Scientist: The target is a polymerase beta nucleotidyltransferase domain-containing protein from Gammaproteobacteria: MNKIIIEHLQQIPQLLAIYIFGSIASGENIESSDIDIAFLAQDKLDNIARWDLSQKLSIVLQCDVDLVDLRRCSEVFRFQIISNGKLIYTKDEKKIQAFSDRCYWLYLDLQELKLQQYQDIQKTGLVYG

The starting minibinder is: SPEEREAFEREARIFELLRKIMNQLPFPEEIKEKFRKYKKKLESGEPNYEQLLEILQEVKKSFRKRLRRRQ

Backbone model:
Amino acid sequence: MNKIIIEHLQQIPQLLAIYIFGSIASGENIESSDIDIAFLAQDKLDNIARWDLSQKLSIVLQCDVDLVDLRRCSEVFRFQIISNGKLIYTKDEKKIQAFSDRCYWLYLDLQELKLQQYQDIQKTGLVYG
Amino acid sequence: SPEEREAFEREARIFELLRKIMNQLPFPEEIKEKFRKYKKKLESGEPNYEQLLEILQEVKKSFRKRLRRRQ
Repeated sequence: MNKIIIEHLQQIPQLLAIYIFGSIASGENIESSDIDIAFLAQDKLDNIARWDLSQKLSIVLQCDVDLVDLRRCSEVFRFQIISNGKLIYTKDEKKIQAFSDRCYWLYLDLQELKLQQYQDIQKTGLVYG
Repeated sequence: SPEEREAFEREARIFELLRKIMNQLPFPEEIKEKFRKYKKKLESGEPNYEQLLEILQEVKKSFRKRLRRRQ
């Protein structure tokens, strides 16, 4: 399965990494055969091209395939995939490490902001809008 | 109070996030020692918001420093 995914995703220009994530990785979605795949490339992949590739994978793997572009998803979702998903392919370890470090930094920055907002409420009684 | 409960739950989530990060990724030993000291204080019933915030900021700075060196 991983070899098939890696081979087909090579169609993505300048592919850097592939992650498997979601319920199939945990084994909890027994009633569904969905496969959740995330990828990182040098640039965003066109949405039509991404949809076409997901359909091709669905045919070959005989199950539903969700294909997520890590440059297009939300920062929270990106962090969850990077931190909890399984890295099955990397072409450029330096770029993947830099991308991962940025995802962690941004998510921690968000958590710091939320933590400080609650602390300020406790100290001053003011509510942020 | 609901606000106090939310603050405690957020601190617990951040502690667990940092614990996972410290277990999975390389960091300078200085940051790891600060985290271990905080963990011991938490286990003895002495949580400290400001110490947790300091550790979070140190971890965040470590990622930022790694990014600058690799660019």

Colleague: All structures and effects on binding here are computed, not measured.

Scientist: Tell me plainly whether the binder substitutions Ile14→His and Arg66→Lys help or harm binding.

Colleague: They harm predicted binding greatly. In the starting design, Ile14 on helix 1 rests against target Gln111 and Leu115, while Arg66 on helix 3 forms a salt bridge with target Asp101. Polar histidine may suit that leucine poorly, but the variant cannot be placed reliably, and either substitution could be responsible.

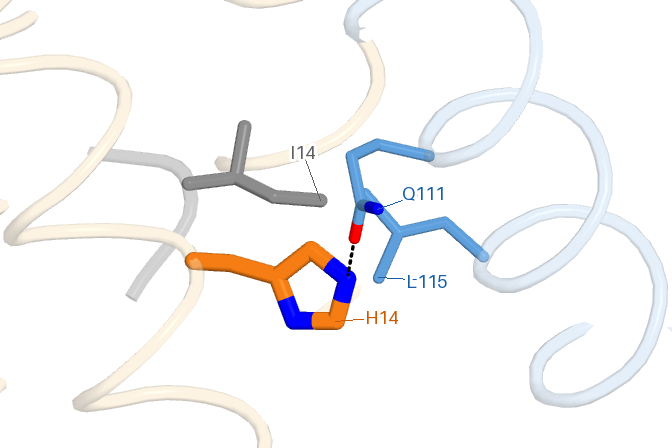
Ile14→His beside target Gln111 and Leu115, with the old side chain gray, the new one orange and target residues blue. Here and below, any dashes link polar atoms that lie close in one sampled model; only those that persist from model to model count as bonds in the text.

Scientist: Verdict on Glu11→Gln with Gln57→Arg?

Colleague: Beneficial, by prediction, so this becomes the incumbent, the design to beat. On helix 3, Arg57 replaces glutamine's hydrogen bond to target Glu112 with a salt bridge. That charge pairing probably matters more, since binder position 11 only grazes target Leu115 either way.

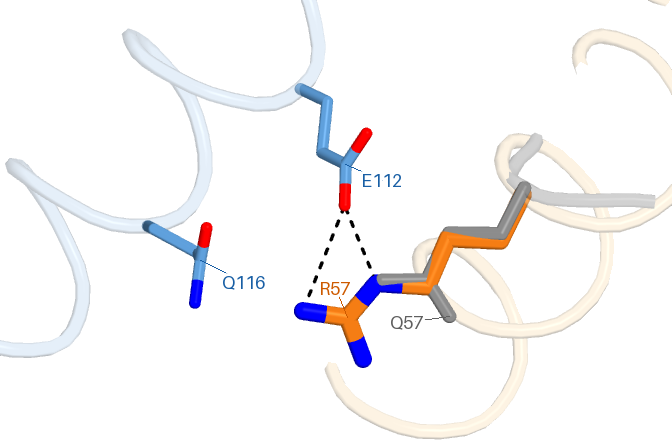
Gln57→Arg beside target Glu112 and Gln116.

Scientist: Relative to the incumbent, would Leu17→Met with Arg57→Gln be expected to raise or lower binding?

Colleague: Lower it, most likely. On helix 1, Met17 keeps leucine's contacts with target Phe79 and Tyr107 and adds Leu108. Gln57, however, reverts to hydrogen bonding with target Glu112, again suggesting that the salt bridge is valuable.

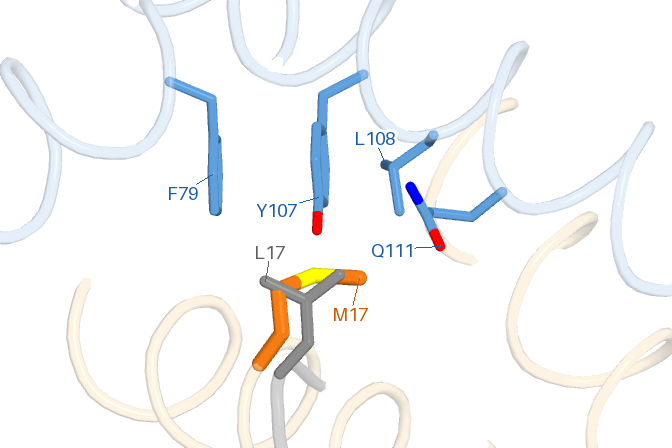
Leu17→Met among target Phe79, Tyr107, Leu108 and Gln111.

Scientist: Explain what Arg66→Met with Arg70→Tyr does to binding.

Colleague: It severely impairs predicted binding, leaving no dependable docking. Both arginines, near the end of helix 3, pair with target Asp101. Neutral replacements presumably leave that carboxylate without its charged partners.

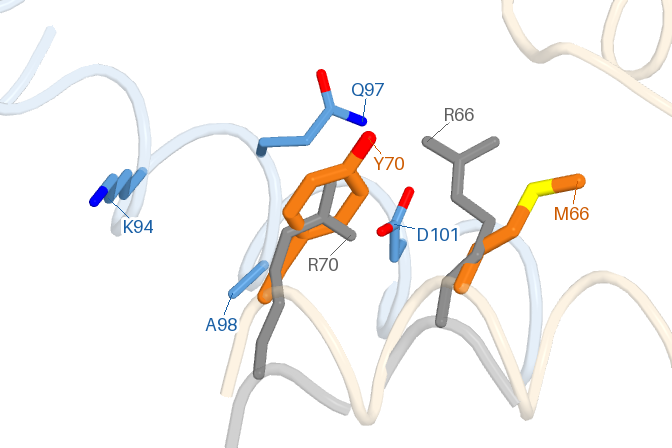
Arg66→Met and Arg70→Tyr, overlaid on the earlier pose, near target Gln97, Ala98 and Asp101.

Scientist: Does Leu17→Val with Leu56→Ile improve recognition of the target?

Colleague: No, modelled recognition worsens. Val17 still meets target Phe79 and Tyr107, while Ile56 keeps target Leu108 and Glu112 but loses Gln111. Binder Arg66 and Leu67 also lose some packing. Both replacements branch close to the backbone, which may fit these helices less well.

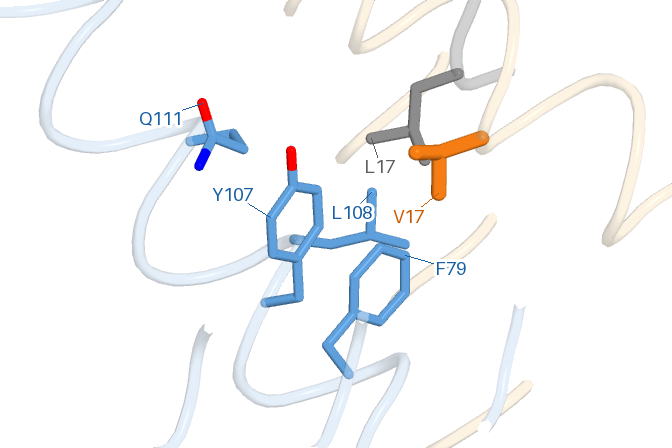
Leu17→Val among target Phe79, Tyr107, Leu108 and Gln111.

Scientist: Plainly, do Lys60→Phe and Phe63→Asn help or harm?

Colleague: They harm computed binding badly, and no convincing complex emerges. On helix 3, Lys60 forms salt bridges with target Asp109 and Glu112, and Phe63 nestles among target Asp101, Tyr104, Trp105 and Leu108. This step removes both a complementary charge and a ring suited to that largely hydrophobic patch; either loss could matter.

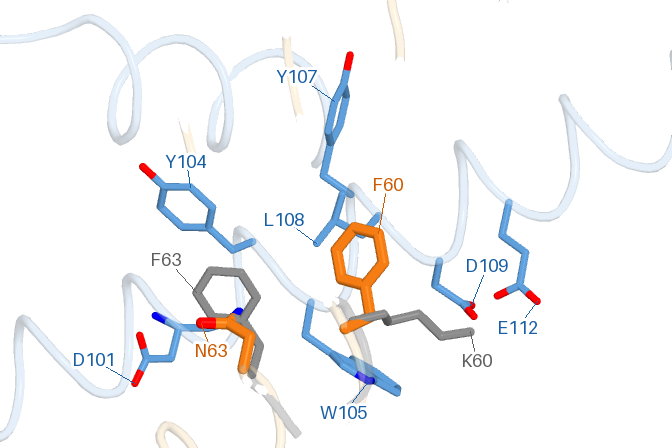
Lys60→Phe and Phe63→Asn, overlaid on the earlier pose, near target Tyr104, Trp105, Asp109 and Glu112.

Scientist: Your verdict on Leu53→Glu with Leu67→Val?

Colleague: Strongly detrimental in the prediction, with no trustworthy placement. Binder Leu53 lies against target Glu112 and Leu115, and binder Leu67 against target Ala98, Asp101 and Arg102. The new glutamate could sacrifice hydrophobic packing and repel Glu112.

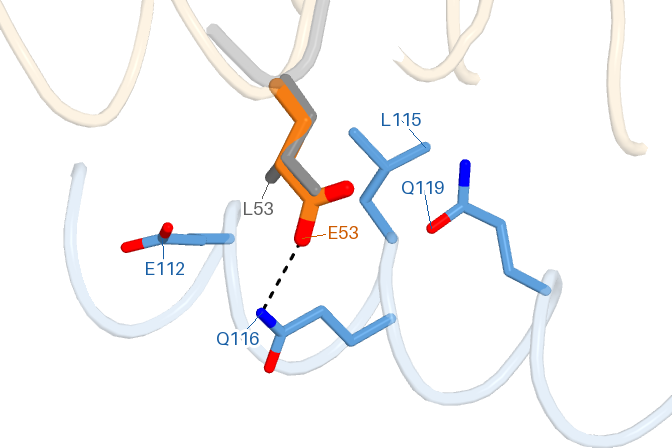
Leu53→Glu beside target Glu112, Leu115, Gln116 and Gln119.

Scientist: Would Gln11→Val with Arg57→Tyr be expected to raise or lower binding?

Colleague: Lower it, most likely by a lot. Binder position 11 still only brushes target Leu115. Tyr57 hardly reaches target Glu112 and cannot replace arginine's salt bridge, which seems the likelier cause.

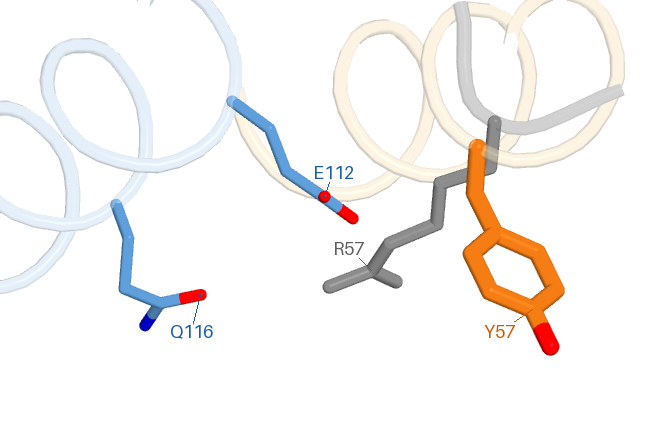
Arg57→Tyr beside target Glu112 and Gln116.

Scientist: What does Gln24→Ala with Leu53→Glu do to binding?

Colleague: It sharply impairs predicted binding, and the variant's position is uncertain. Binder Gln24 only skims target Ser83 and Tyr104, so suspicion falls again on replacing Leu53 with an acid beside target Glu112.

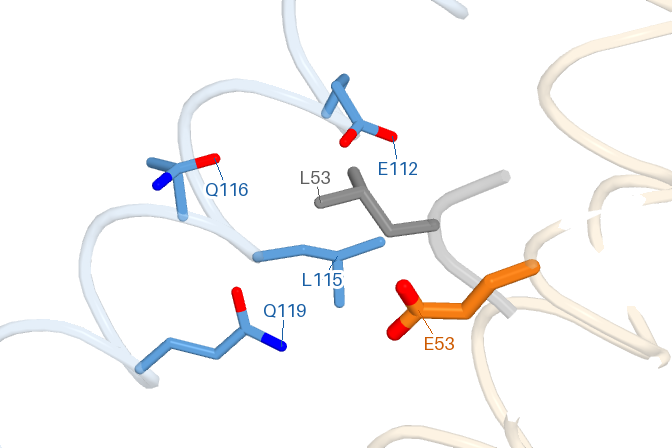
Leu53→Glu near target Glu112, Leu115, Gln116 and Gln119.

Scientist: Do Lys60→Asn and Phe63→Tyr confer improved recognition?

Colleague: No, predicted recognition is far worse, without a reliable complex. Asparagine cannot reproduce lysine's salt bridges to target Asp109 and Glu112. Tyrosine retains a ring, though its hydroxyl might fit poorly near target Tyr104 and Trp105.

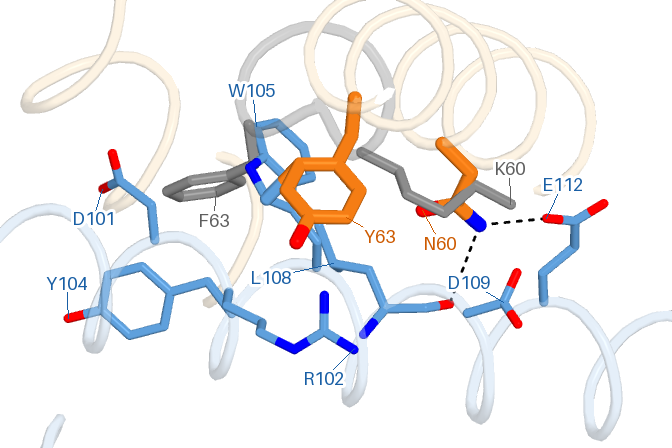
Lys60→Asn and Phe63→Tyr near target Tyr104, Trp105, Asp109 and Glu112.

Scientist: Tell me whether Ala7→Phe with Phe63→Thr helps or harms.

Colleague: It harms modelled binding severely, leaving the new contacts unknown. Ala7 on helix 1 touches target Tyr118, where phenylalanine might be crowded. Threonine is probably too small to fill Phe63's place against the target's aromatic patch.

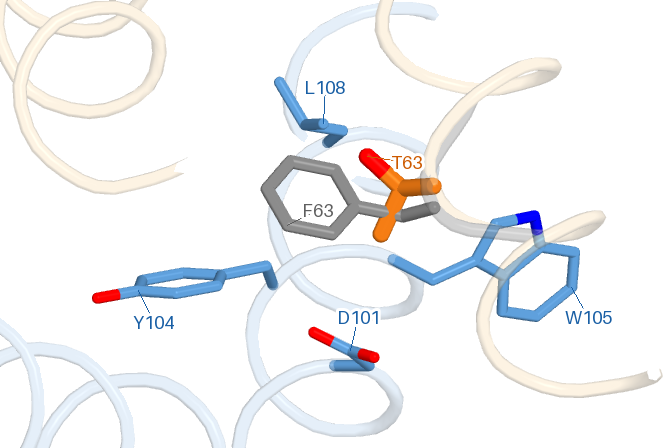
Phe63→Thr among target Asp101, Tyr104, Trp105 and Leu108.

Scientist: Verdict on Leu53→Asn with Phe63→Leu?

Colleague: Highly detrimental, as computed, with no credible docking. Asparagine puts a polar group where Leu53 meets target Leu115. Leu63 stays hydrophobic but lacks the ring's broad face for target Tyr104 and Trp105. This step cannot separate the two effects.

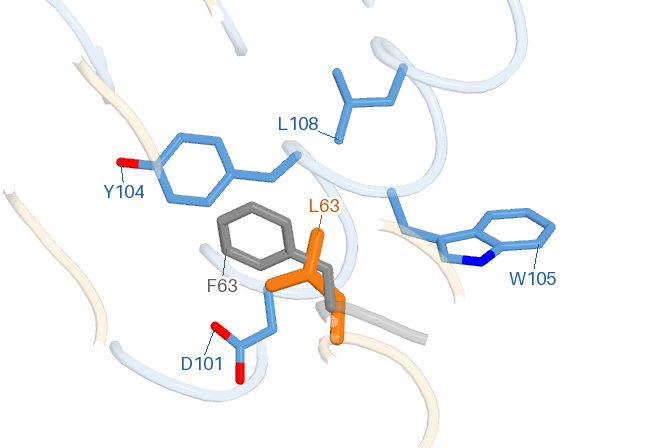
Phe63→Leu among target Asp101, Tyr104, Trp105 and Leu108.

Scientist: Would Lys20→Arg with Leu67→Val raise or lower binding?

Colleague: Neither; predicted binding is about the same, so the incumbent stays. Arg20 loses lysine's hydrogen bond to target Asn84, and Val67 keeps target Asp101 and Arg102 but loses Ala98. Valine's apparent tolerability further implicates Leu53→Glu in their earlier pairing.

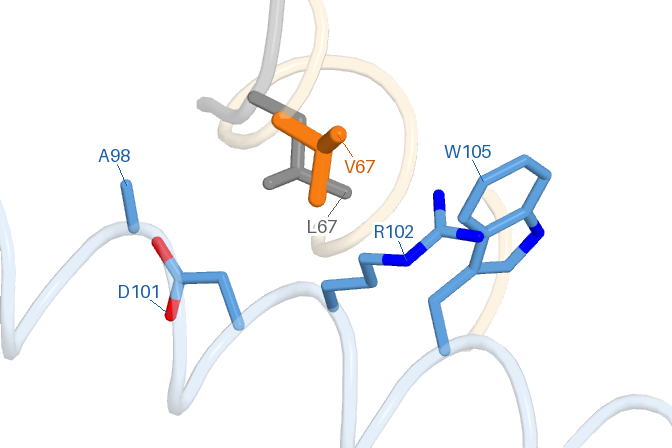
Leu67→Val beside target Ala98, Asp101, Arg102 and Trp105.

Scientist: Explain what Lys40→Glu with Leu67→Tyr does.

Colleague: It greatly enhances predicted binding and becomes the incumbent. Tyr67 keeps target Ala98 and Arg102 and trades Asp101 for Trp105, while binder Val59 gains contact with target Leu108. An aromatic ring suits tryptophan and arginine neighbours, so tyrosine plausibly drives the gain. Position 40, on binder helix 2, makes no lasting target contact either way, though an indirect contribution remains possible.

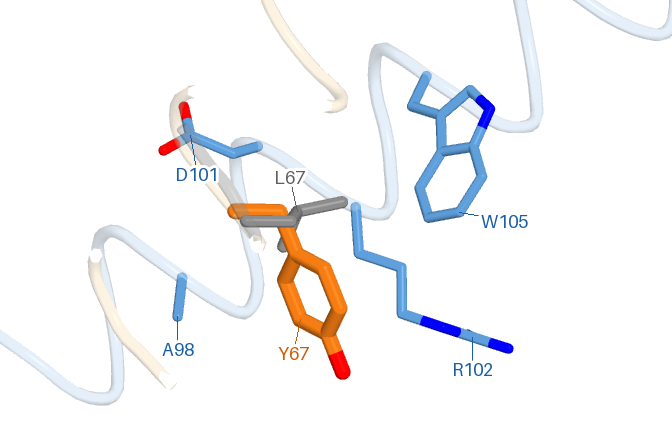
Leu67→Tyr beside target Ala98, Asp101, Arg102 and Trp105.

Scientist: Does Leu53→Asn with Lys60→Asn improve recognition?

Colleague: No, computed recognition worsens drastically, and the binder has no clear placement. Short, neutral asparagines probably replace neither Leu53's packing against target Glu112, Leu115 and Gln116 nor Lys60's salt bridges.

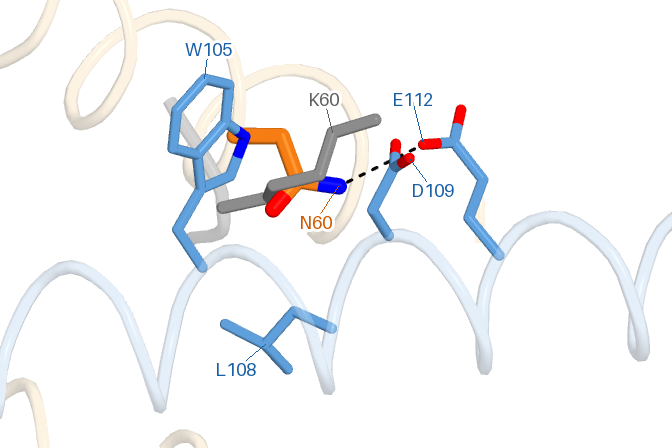
Lys60→Asn beside target Trp105, Leu108, Asp109 and Glu112.

Scientist: Plainly, does Ile31→Val with Tyr67→Met help or harm?

Colleague: It harms predicted binding. Met67 keeps target Arg102 and Trp105 and swaps Ala98 for Asp101, while binder Leu25 and Val59 lose contact with target Tyr104 and Leu108, respectively. Flexible methionine may brace the interface less well than a ring. Binder position 31 has no persistent target contact before or after.

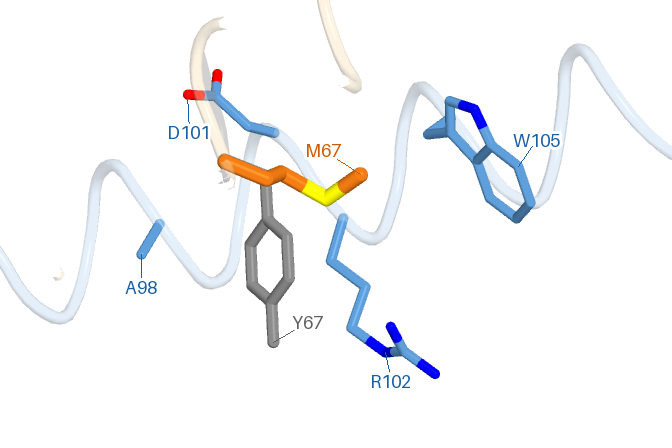
Tyr67→Met beside target Ala98, Asp101, Arg102 and Trp105.

Scientist: And the verdict on Gln24→Lys with Tyr67→Met?

Colleague: Very detrimental, by prediction. Lys24 hydrogen bonds to the backbone of target Ser83, which glutamine only grazes. But Met67 now meets only target Asp101 and Arg102, and binder Val59 again loses target Leu108. Losing target Trp105 too may explain the steeper drop.

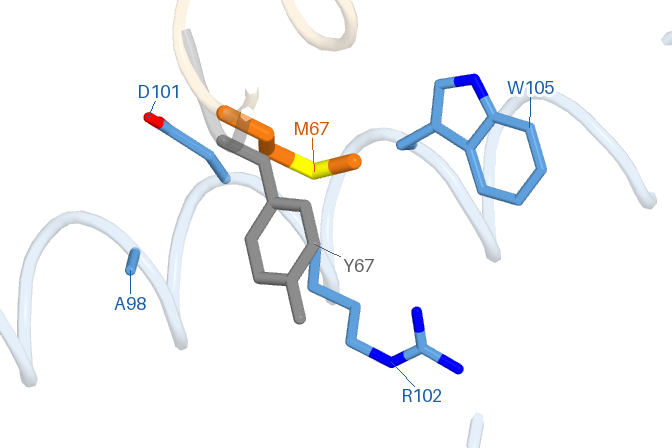
Tyr67→Met near target Ala98, Asp101, Arg102 and Trp105.

Scientist: Against the incumbent, would Phe63→Met with Tyr67→Met be expected to raise or lower binding?

Colleague: Lower it substantially, most likely. Met63 keeps target Asp101, Tyr104 and Trp105, but it and binder Val59 both lose target Leu108. Met67 again exchanges target Ala98 for Asp101. New packing on target Gln122 and hydrogen bonds to target Gln116 and Trp105 apparently cannot offset losing both rings.

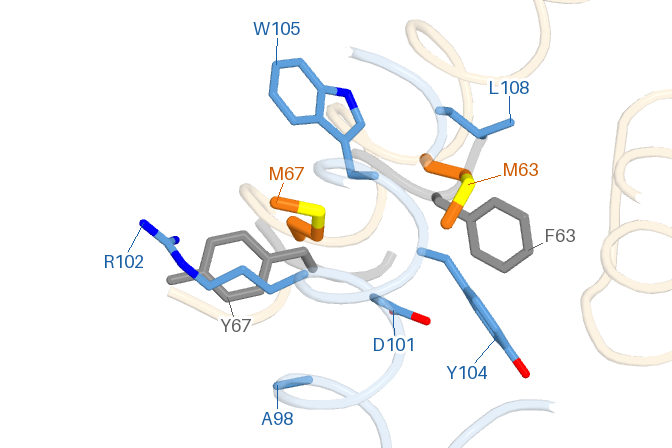
Phe63→Met and Tyr67→Met near target Arg102, Tyr104, Trp105 and Leu108.

Scientist: Which design is best overall?

Colleague: The one carrying Glu11→Gln, Lys40→Glu, Gln57→Arg and Leu67→Tyr, predicted to bind far better than the start: SPEEREAFERQARIFELLRKIMNQLPFPEEIKEKFRKYKEKLESGEPNYEQLLEILREVKKSFRKRYRRRQ

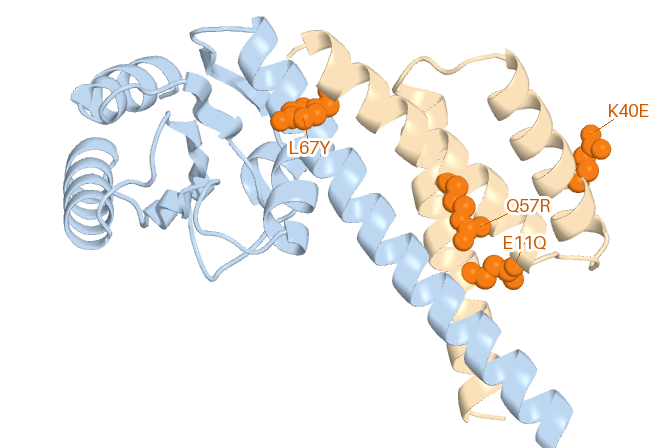
The final complex, with the target pale blue, the binder pale orange and side chains differing from the start as orange spheres.

Scientist: What does this target want from a binder?

Colleague: The predictions favor hydrophobic packing flanked by positive charge, mostly on helix 3. That means aromatic Phe63 and Tyr67 around target Trp105, and leucines at 53 and 56 against target Leu115 and Leu108, supported by Ile14 and Leu17 on helix 1. Binder Arg57 and Lys60 complement the target's Asp109 and Glu112 patch, while binder Arg66 and Arg70 face target Asp101.

They disfavor removing those charges, polar or acidic residues at 53, replacing Phe63, and giving up the ring at 67. Because every step pairs two substitutions, each single-position preference remains an inference.